# Fitting a minibinder to a LytTr DNA-binding domain

The binder covers a patch of a LytTr DNA-binding domain protein where strands and loops present a phenylalanine, several polar groups, and positively charged arginines and lysines. All structures and binding effects described here are computed, not measured.

Target sequence: MKVKFQKADLGPDEITVVVESATKTARVDRLLSYLKSFEGQSTTNIPVKTPDRFMIIKTGDLVMVEVNQNELSFYTSDQVVKSVGKLKDVRTRLSAPNFIQVSRFAIINMDYLQAIENGFSGTLVAKLELGVRTTVSRRYVSVIKQYLGL

Starting 88-residue minibinder: MDKNEKKYKIYVYDDGVYGNVGKIPYIDSLEEIAKYASKVFNDQDLFDNPEVEFEKEEDPLPIFAVLDKNGEVIAEAYVALEGEYTPQ

Structure prediction before any mutation:
Amino acid sequence: MKVKFQKADLGPDEITVVVESATKTARVDRLLSYLKSFEGQSTTNIPVKTPDRFMIIKTGDLVMVEVNQNELSFYTSDQVVKSVGKLKDVRTRLSAPNFIQVSRFAIINMDYLQAIENGFSGTLVAKLELGVRTTVSRRYVSVIKQYLGL
Amino acid sequence: MDKNEKKYKIYVYDDGVYGNVGKIPYIDSLEEIAKYASKVFNDQDLFDNPEVEFEKEEDPLPIFAVLDKNGEVIAEAYVALEGEYTPQ
Repeated sequence: MKVKFQKADLGPDEITVVVESATKTARVDRLLSYLKSFEGQSTTNIPVKTPDRFMIIKTGDLVMVEVNQNELSFYTSDQVVKSVGKLKDVRTRLSAPNFIQVSRFAIINMDYLQAIENGFSGTLVAKLELGVRTTVSRRYVSVIKQYLGL
Repeated sequence: MDKNEKKYKIYVYDDGVYGNVGKIPYIDSLEEIAKYASKVFNDQDLFDNPEVEFEKEEDPLPIFAVLDKNGEVIAEAYVALEGEYTPQ
């Protein structure tokens, strides 16, 4: 296998990978899977300190994070993990573009969004998978609409 | 008994969303409530250097203003006895 770097006129953090092969074999498929895992590794796991352990949360399983007082609630596909902390610190660790802050109290994973409904006074209600829901505050409505191409 | 019985819960209303910010001890002075709430808001770090001031009497709860560093009102706060009222 030959690997080379080529300078290209791309965005500052943009990388293009081209895999050239005579046919798309199982070996090529494994390489493509490794490249996806490499991309995911930069964004895929966050450690969350609980009273008695660190929980490792895969960001692909993370539906929503919300804060109530000093308590963060990480809504995952199979459980809710609670931790003492601040939402702003979580926001810096959830850099992937599918994580959108929807209020001062909540960050949602847009990949789990099922529906948007009108809320009170110009807000929206975001309905997520697994029965999770939250209110989108007025200042974040345009961000959500832009993400959805509305 | 008294030291464990009464606390206020602090709520903020920010662009159509209520959030629970924290708790303070029971205090019979709206001005002192505002001073304590300011400390709680600064510990939560939800706003940049906020100050809380009593704004006005209103039913069912008095309204407090959340001010930014320039003295501009950026949100409203509500203080309710724990277990009695939750803003909707």

Each variant is compared with the parent sequence, the best design so far. Substituted residues always belong to the binder, and their contact partners to the target.

## 1. D15N+Y18F+V21P+D43Q

Loop residue Asp15 forms salt bridges with target Arg138 and Arg139, while Tyr18, Val21 and Asp43 only graze the target. How does binding respond?

Result: Predicted binding is greatly impaired, and no reliable complex emerges. Losing the charge may contribute, as may placing proline in a strand.

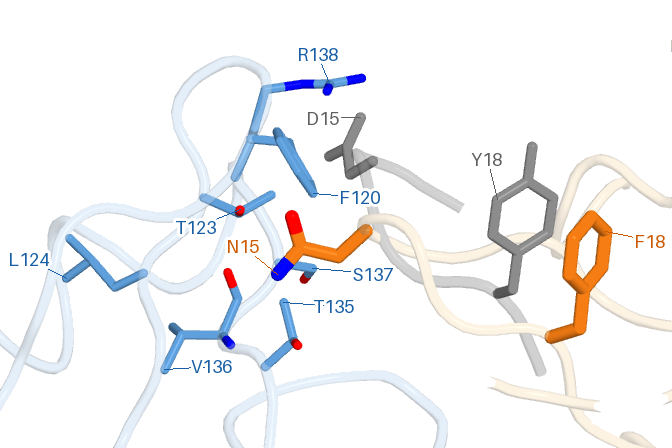
D15N+Y18F on the parent's pose near target Thr135, Ser137 and Arg138, with old side chains gray, new ones orange and target residues blue. Only one of the repeated predictions is pictured each time, with dashes for its possible hydrogen bonds; the text counts only contacts that most of the models share.

## 2. D45L

Loop residue Asp45 forms salt bridges with target Lys86 and Lys88. What is your verdict on leucine?

Result: Unfavourable; computed binding falls sharply, with no dependable placement. In this sequence, leucine apparently cannot make up for the lost charge pairs.

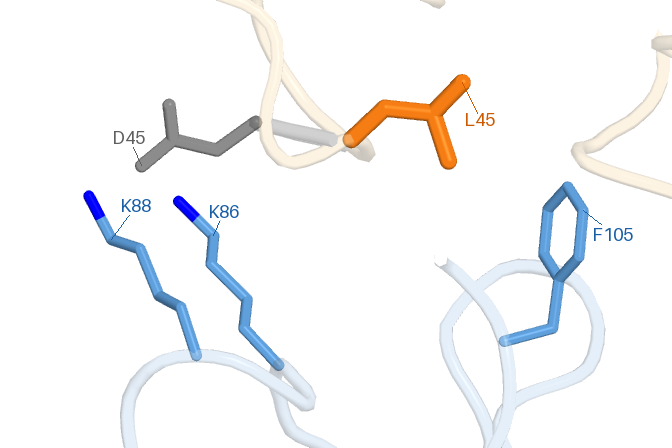
D45L on the parent's pose, with target Lys86, Lys88 and Phe105.

## 3. Y13F+D15F+N20S+F47L

Tyr13 brushes target Arg138, Asp15 pairs with it, Asn20 hydrogen-bonds to Asn68, and Phe47 rests on Arg104. Should these substitutions worry you?

Result: Yes, binding is predicted to worsen greatly. The binder's position becomes uncertain, perhaps because several polar contacts are disturbed together.

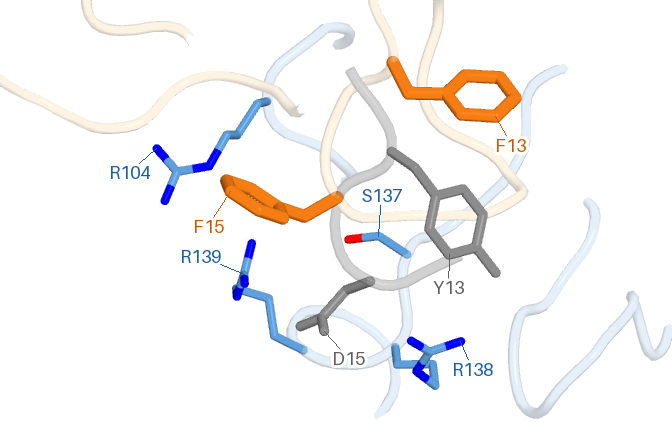
D15F+Y13F on the parent's pose, with target Arg104, Arg138 and Arg139.

## 4. D15E+V17L+G19M

Asp15 meets the arginines. In the second strand, Val17 lies against target Ser103, Phe105, Thr135 and Ser137, and Gly19 skims Phe105. How would you characterise the outcome?

Result: Modelled binding is severely impaired, without a credible complex. The charge is retained but every side chain grows, which suggests crowding.

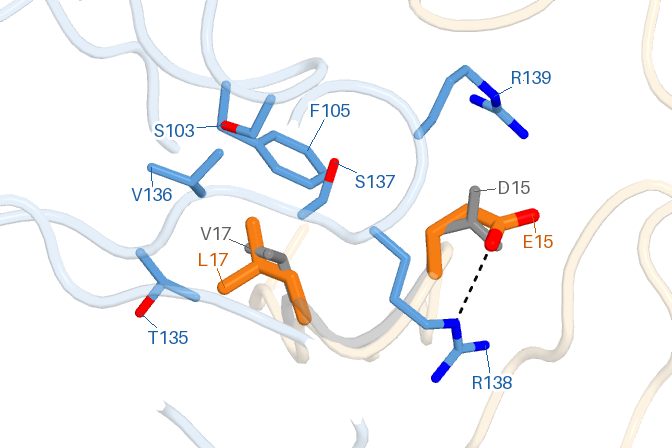
D15E+V17L beside target Phe105, Thr135, Arg138 and Arg139.

## 5. Y8L+N20D+Q44A

Tyr8 has no lasting target contact. Strand residue Asn20 hydrogen-bonds to target Asn68 and Gln69, and helix residue Gln44 leans on Gln69. What verdict fits?

Result: Favourable; predicted binding rises, and this becomes the parent sequence. Asp20 keeps the backbone bond to Gln69, which binder Lys23 now also touches. Added negative charge may suit this basic surface, though no substitution is tested alone.

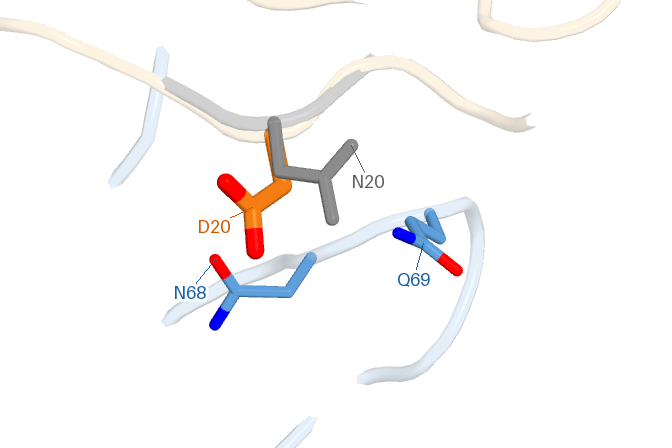
N20D beside target Asn68 and Gln69.

## 6. Y13K+D14K+V17T+F47V

Strand residue Asp14 forms salt bridges with target Arg104 and Arg139. Tyr13 grazes Arg138, Val17 meets Phe105, and Phe47 meets Arg104. Is binding at risk?

Result: Yes, it is expected to weaken drastically, with no trustworthy arrangement. The new lysines plausibly repel the target's arginines.

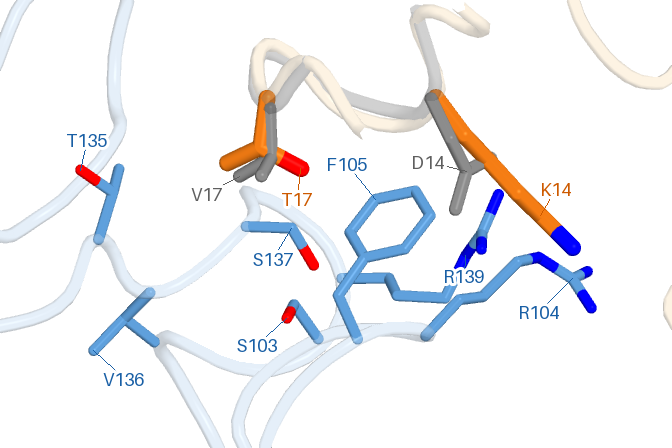
D14K+V17T on the parent's pose, with target Arg104, Phe105 and Arg139.

## 7. V17A+A44Q+P62K

Val17 sits against target Ser103, Phe105, Thr135 and Ser137. Ala44 brushes Asn70 and Lys86, while Pro62 has no steady partner. What happens to binding?

Result: Predicted binding is strongly impaired. Ala17 keeps all those partners except Ser103, Gln44 reaches Asn70, and binder Lys23 leaves Gln69. These modest shifts do not explain so large a drop.

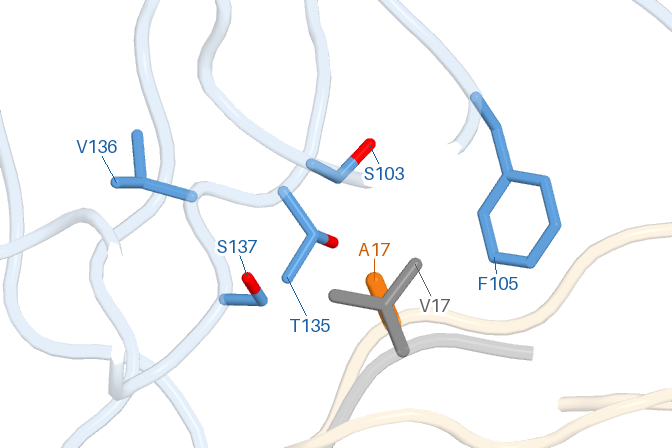
V17A beside target Ser103, Phe105, Thr135 and Ser137.

## 8. V17T+D43S+D45F+L46D

Val17 and loop residue Leu46 touch target Phe105, Asp43 hydrogen-bonds to Asn70, and Asp45 pairs with Lys88. How do you judge this set?

Result: Unfavourable; computed binding drops steeply, leaving the complex undefined. Polar replacements at 17 and 46 may suit the aromatic ring poorly.

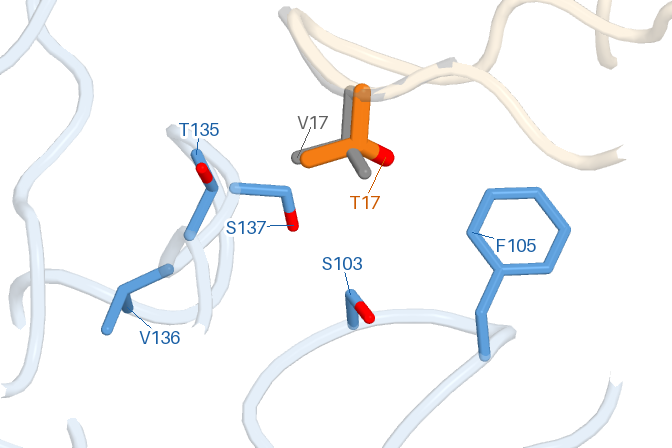
V17T beside target Ser103, Phe105 and Thr135.

## 9. D15M+D45R+F47S

Asp15 pairs with target Arg138 and Arg139, Asp45 pairs with Lys88, and Phe47 lies on Arg104. Might binding suffer?

Result: Yes, a large loss is predicted, with no convincing placement. Removing two acids and adding an arginine probably works against this positive surface.

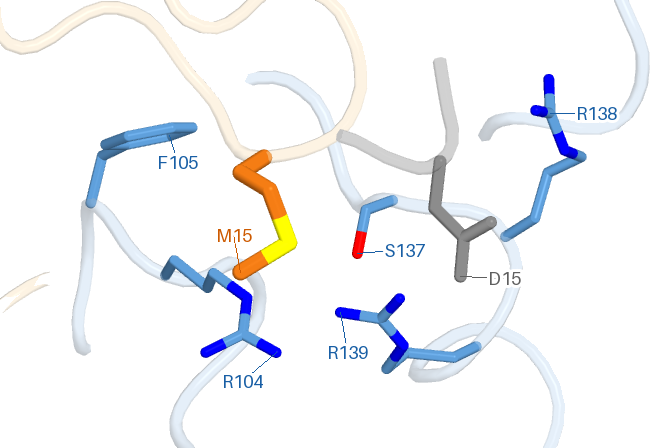
D15M on the parent's pose, with target Arg104, Arg138 and Arg139.

## 10. D45L

Asp45, now next to binder Ala44, touches target Lys86 and forms a salt bridge with Lys88. What does leucine do in this background?

Result: Modelled binding is again greatly impaired, with no reliable fit. The salt bridge seems to be lost without compensation.

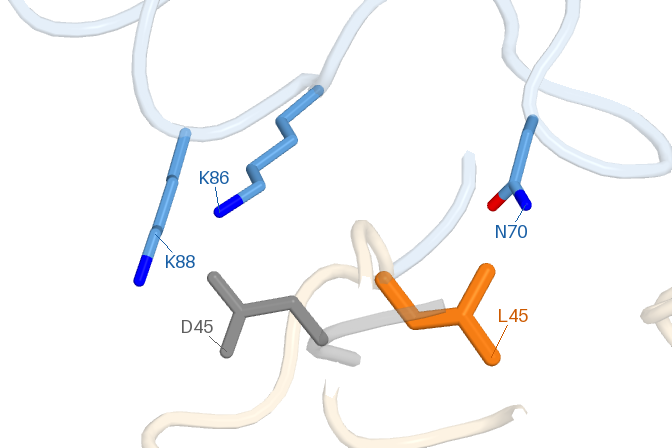
D45L beside target Asn70, Lys86 and Lys88.

## 11. S38K+A44Q+D45L

Helix residue Ser38 has no steady partner, Ala44 skims target Asn70 and Lys86, and Asp45 pairs with Lys88. What is your verdict?

Result: Favourable; predicted binding goes up, and all three substitutions are carried forward. Leu45 now rests on Phe105, Gln44 hydrogen-bonds to Asn70, and binder Asp14 trades its Arg104 salt bridge for hydrogen bonds to Ser137 and the Arg104 backbone.

Leucine may pay off only when it can reach the nonpolar ring. Gln44 does not guarantee success, since variant 2 also has both Gln44 and Leu45.

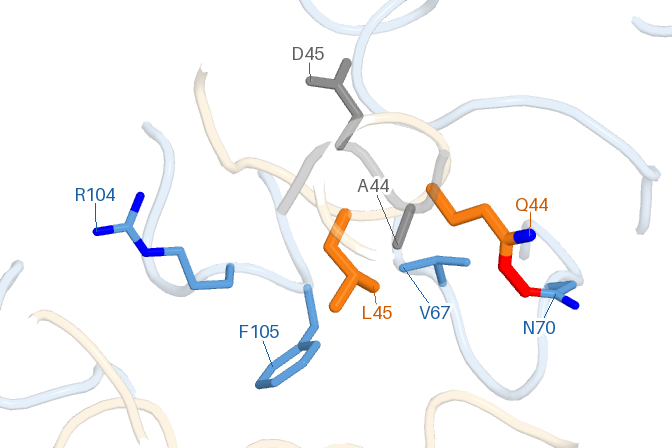
D45L+A44Q with target Val67, Asn70 and Phe105, the old binder overlaid on the new pose.

## 12. Y18M

Tyr18, in the second strand, only brushes target Phe105. Is losing its ring a concern?

Result: No, methionine is expected to enhance binding, and it joins the parent sequence. Met18 touches Phe105 just as lightly, so the contacts leave the gain unexplained.

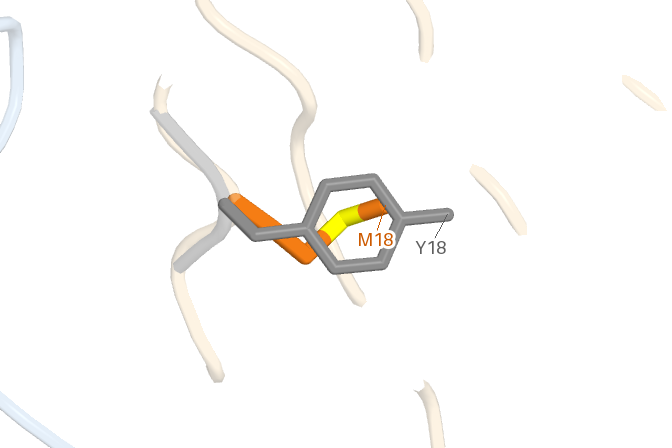
Y18M, with no target residue close enough to draw.

## 13. N4K+A65D+V66I

Loop residue Asn4 and fourth-strand residues Ala65 and Val66 make no sustained target contact. How does binding change?

Result: Computed binding is much impaired, although the binder gains contacts elsewhere and the new residues stay off the target. The interface offers no explanation; Asp65 might destabilise its strand.

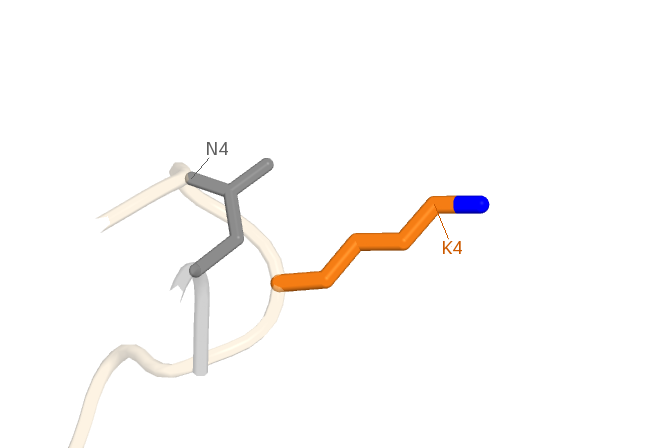
N4K, with the old binder overlaid on the new pose and no target residue nearby.

## 14. V17A+Y36K+V40I+P62K

Val17 contacts target Phe105, Thr135 and Ser137. Helix residues Tyr36 and Val40, like Pro62, lack steady partners. How do you rate the combination?

Result: Favourable; modelled binding rises, and all four substitutions are kept. Ala17 retains those contacts. The backbones of binder Val21 and Lys23 now bond to Asn70, and that of Gln44 to Leu87, while Asp15 loses its Arg139 salt bridge.

V17A and P62K also occur in variant 7, so the gain may come from the helix substitutions or the changed background.

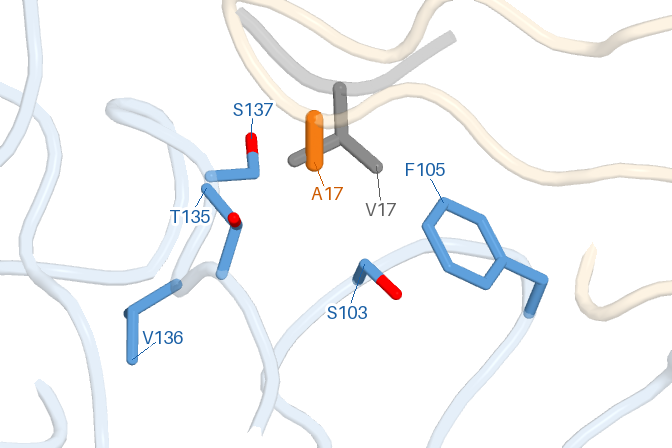
V17A beside target Phe105, Thr135 and Ser137.

## 15. G16L+M18Y+G22T

Loop residue Gly16 grazes target Thr123, Thr135 and Arg138. Met18 skims Phe105, and Gly22 skims Gln69 and Asn70. Should you be concerned?

Result: Yes, predicted binding worsens sharply, with no well-defined complex. The glycines may allow a close approach or backbone shape that larger residues prevent.

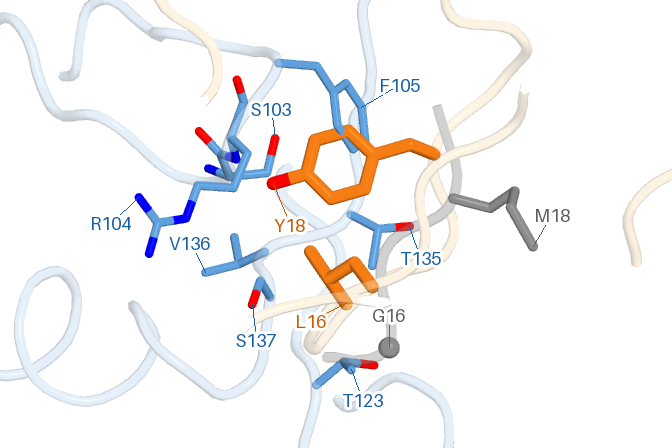
G16L+M18Y on the parent's pose, with target Phe105, Thr123 and Thr135.

## 16. V12A+D14I+D48N

Val12 rests on target Phe105, and Asp48 brushes Lys88. Asp14 hydrogen-bonds to Arg104 and Ser137 and pairs with Arg139. What outcome follows?

Result: Expected binding is heavily impaired, and the placement is unreliable. A likely cause is that isoleucine cannot reproduce the carboxylate's polar bonds, while alanine may cover less of Phe105.

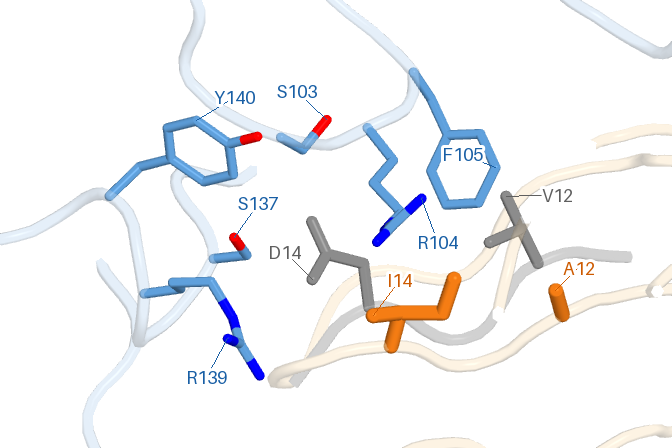
D14I+V12A beside target Arg104, Phe105, Ser137 and Arg139.

## 17. D15S+D20G+N42S+L46F

Asp15 pairs with target Arg138, Asp20 bonds to Gln69, and Asn42 bonds to Lys88. Leu46 now nestles among Leu87, Lys88, Arg91, Gln101, Arg104 and Ile107. What verdict would you give?

Result: Unfavourable; computed binding plunges, without a credible arrangement. Phenylalanine may overfill that pocket while the other substitutions strip away polar contacts.

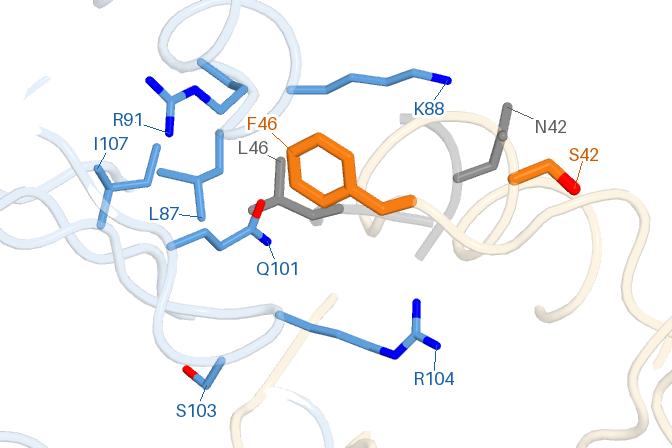
L46F+N42S beside target Leu87, Lys88, Arg91 and Ile107.

## 18. K23Y+D43R+L46I

Lys23 bonds through its backbone to target Asn70, Asp43 grazes Lys86, and Leu46 occupies its pocket. Could this harm binding?

Result: Yes, a severe decline is predicted, with no settled position. Isoleucine's branching may fit the pocket badly, and Arg43 may repel Lys86.

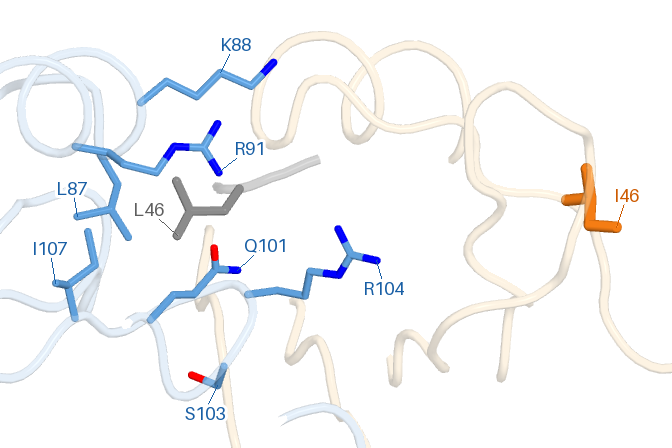
L46I on the parent's pose, with target Leu87, Arg104 and Ile107.

## 19. D14E+D15G+A17G+L46A

Asp14 and Asp15 engage target Arg139 and Arg138, Ala17 touches Phe105, and Leu46 lies against Leu87 and Ile107. How does binding fare?

Result: Modelled binding is greatly impaired, and no dependable complex forms. Trimming three side chains probably sacrifices packing and a salt bridge, while glutamate may overshoot Asp14's partners.

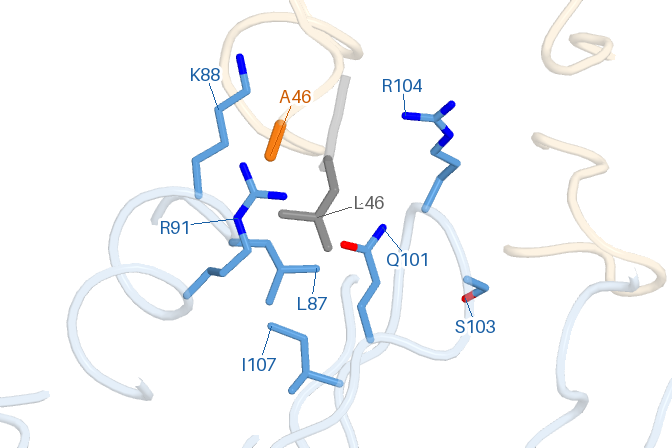
L46A on the parent's pose, with target Leu87, Gln101 and Ile107.

## What this target wants

Variant 14 is the best design, with far better predicted binding than the start. It carries Y8L+V17A+Y18M+N20D+Y36K+S38K+V40I+D45L+P62K, position 44 having returned to glutamine.

Final sequence: MDKNEKKLKIYVYDDGAMGDVGKIPYIDSLEEIAKKAKKIFNDQLLFDNPEVEFEKEEDPLKIFAVLDKNGEVIAEAYVALEGEYTPQ

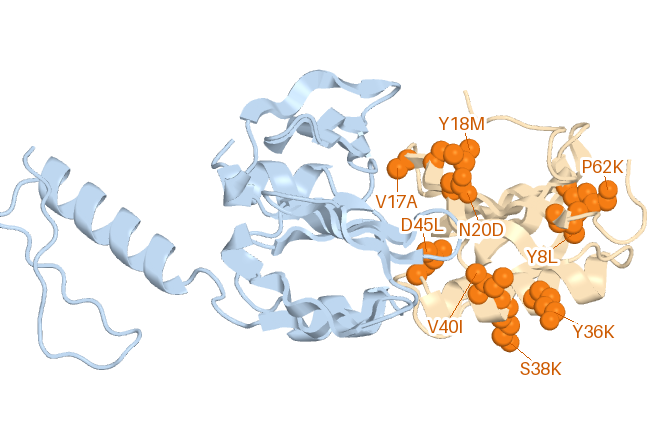
The final complex, with the target pale blue, the binder pale orange and side chains that differ from the start as orange spheres.

The predictions favour aspartates at binder positions 14 and 15, facing target Arg139 and Arg138, and leucine at 46, in the pocket by Leu87 and Ile107. Every variant replacing one of these fares far worse, though always with other substitutions present.

They also favour nonpolar cover for target Phe105, supplied by binder Val12, Ala17 and Leu45, with Phe47 against Arg104. Backbone hydrogen bonds join binder Asp20, Val21 and Lys23 to target Gln69 and Asn70, and binder Asn42 and Gln44 to target Lys88 and Leu87.

The modelling argues against positive charges facing the target's arginines and lysines, and more tentatively against enlarging the glycines in and beside the second strand. Leu45 and Ala17 each appear in both gains and large losses, so they are favoured only with a suitable surrounding sequence.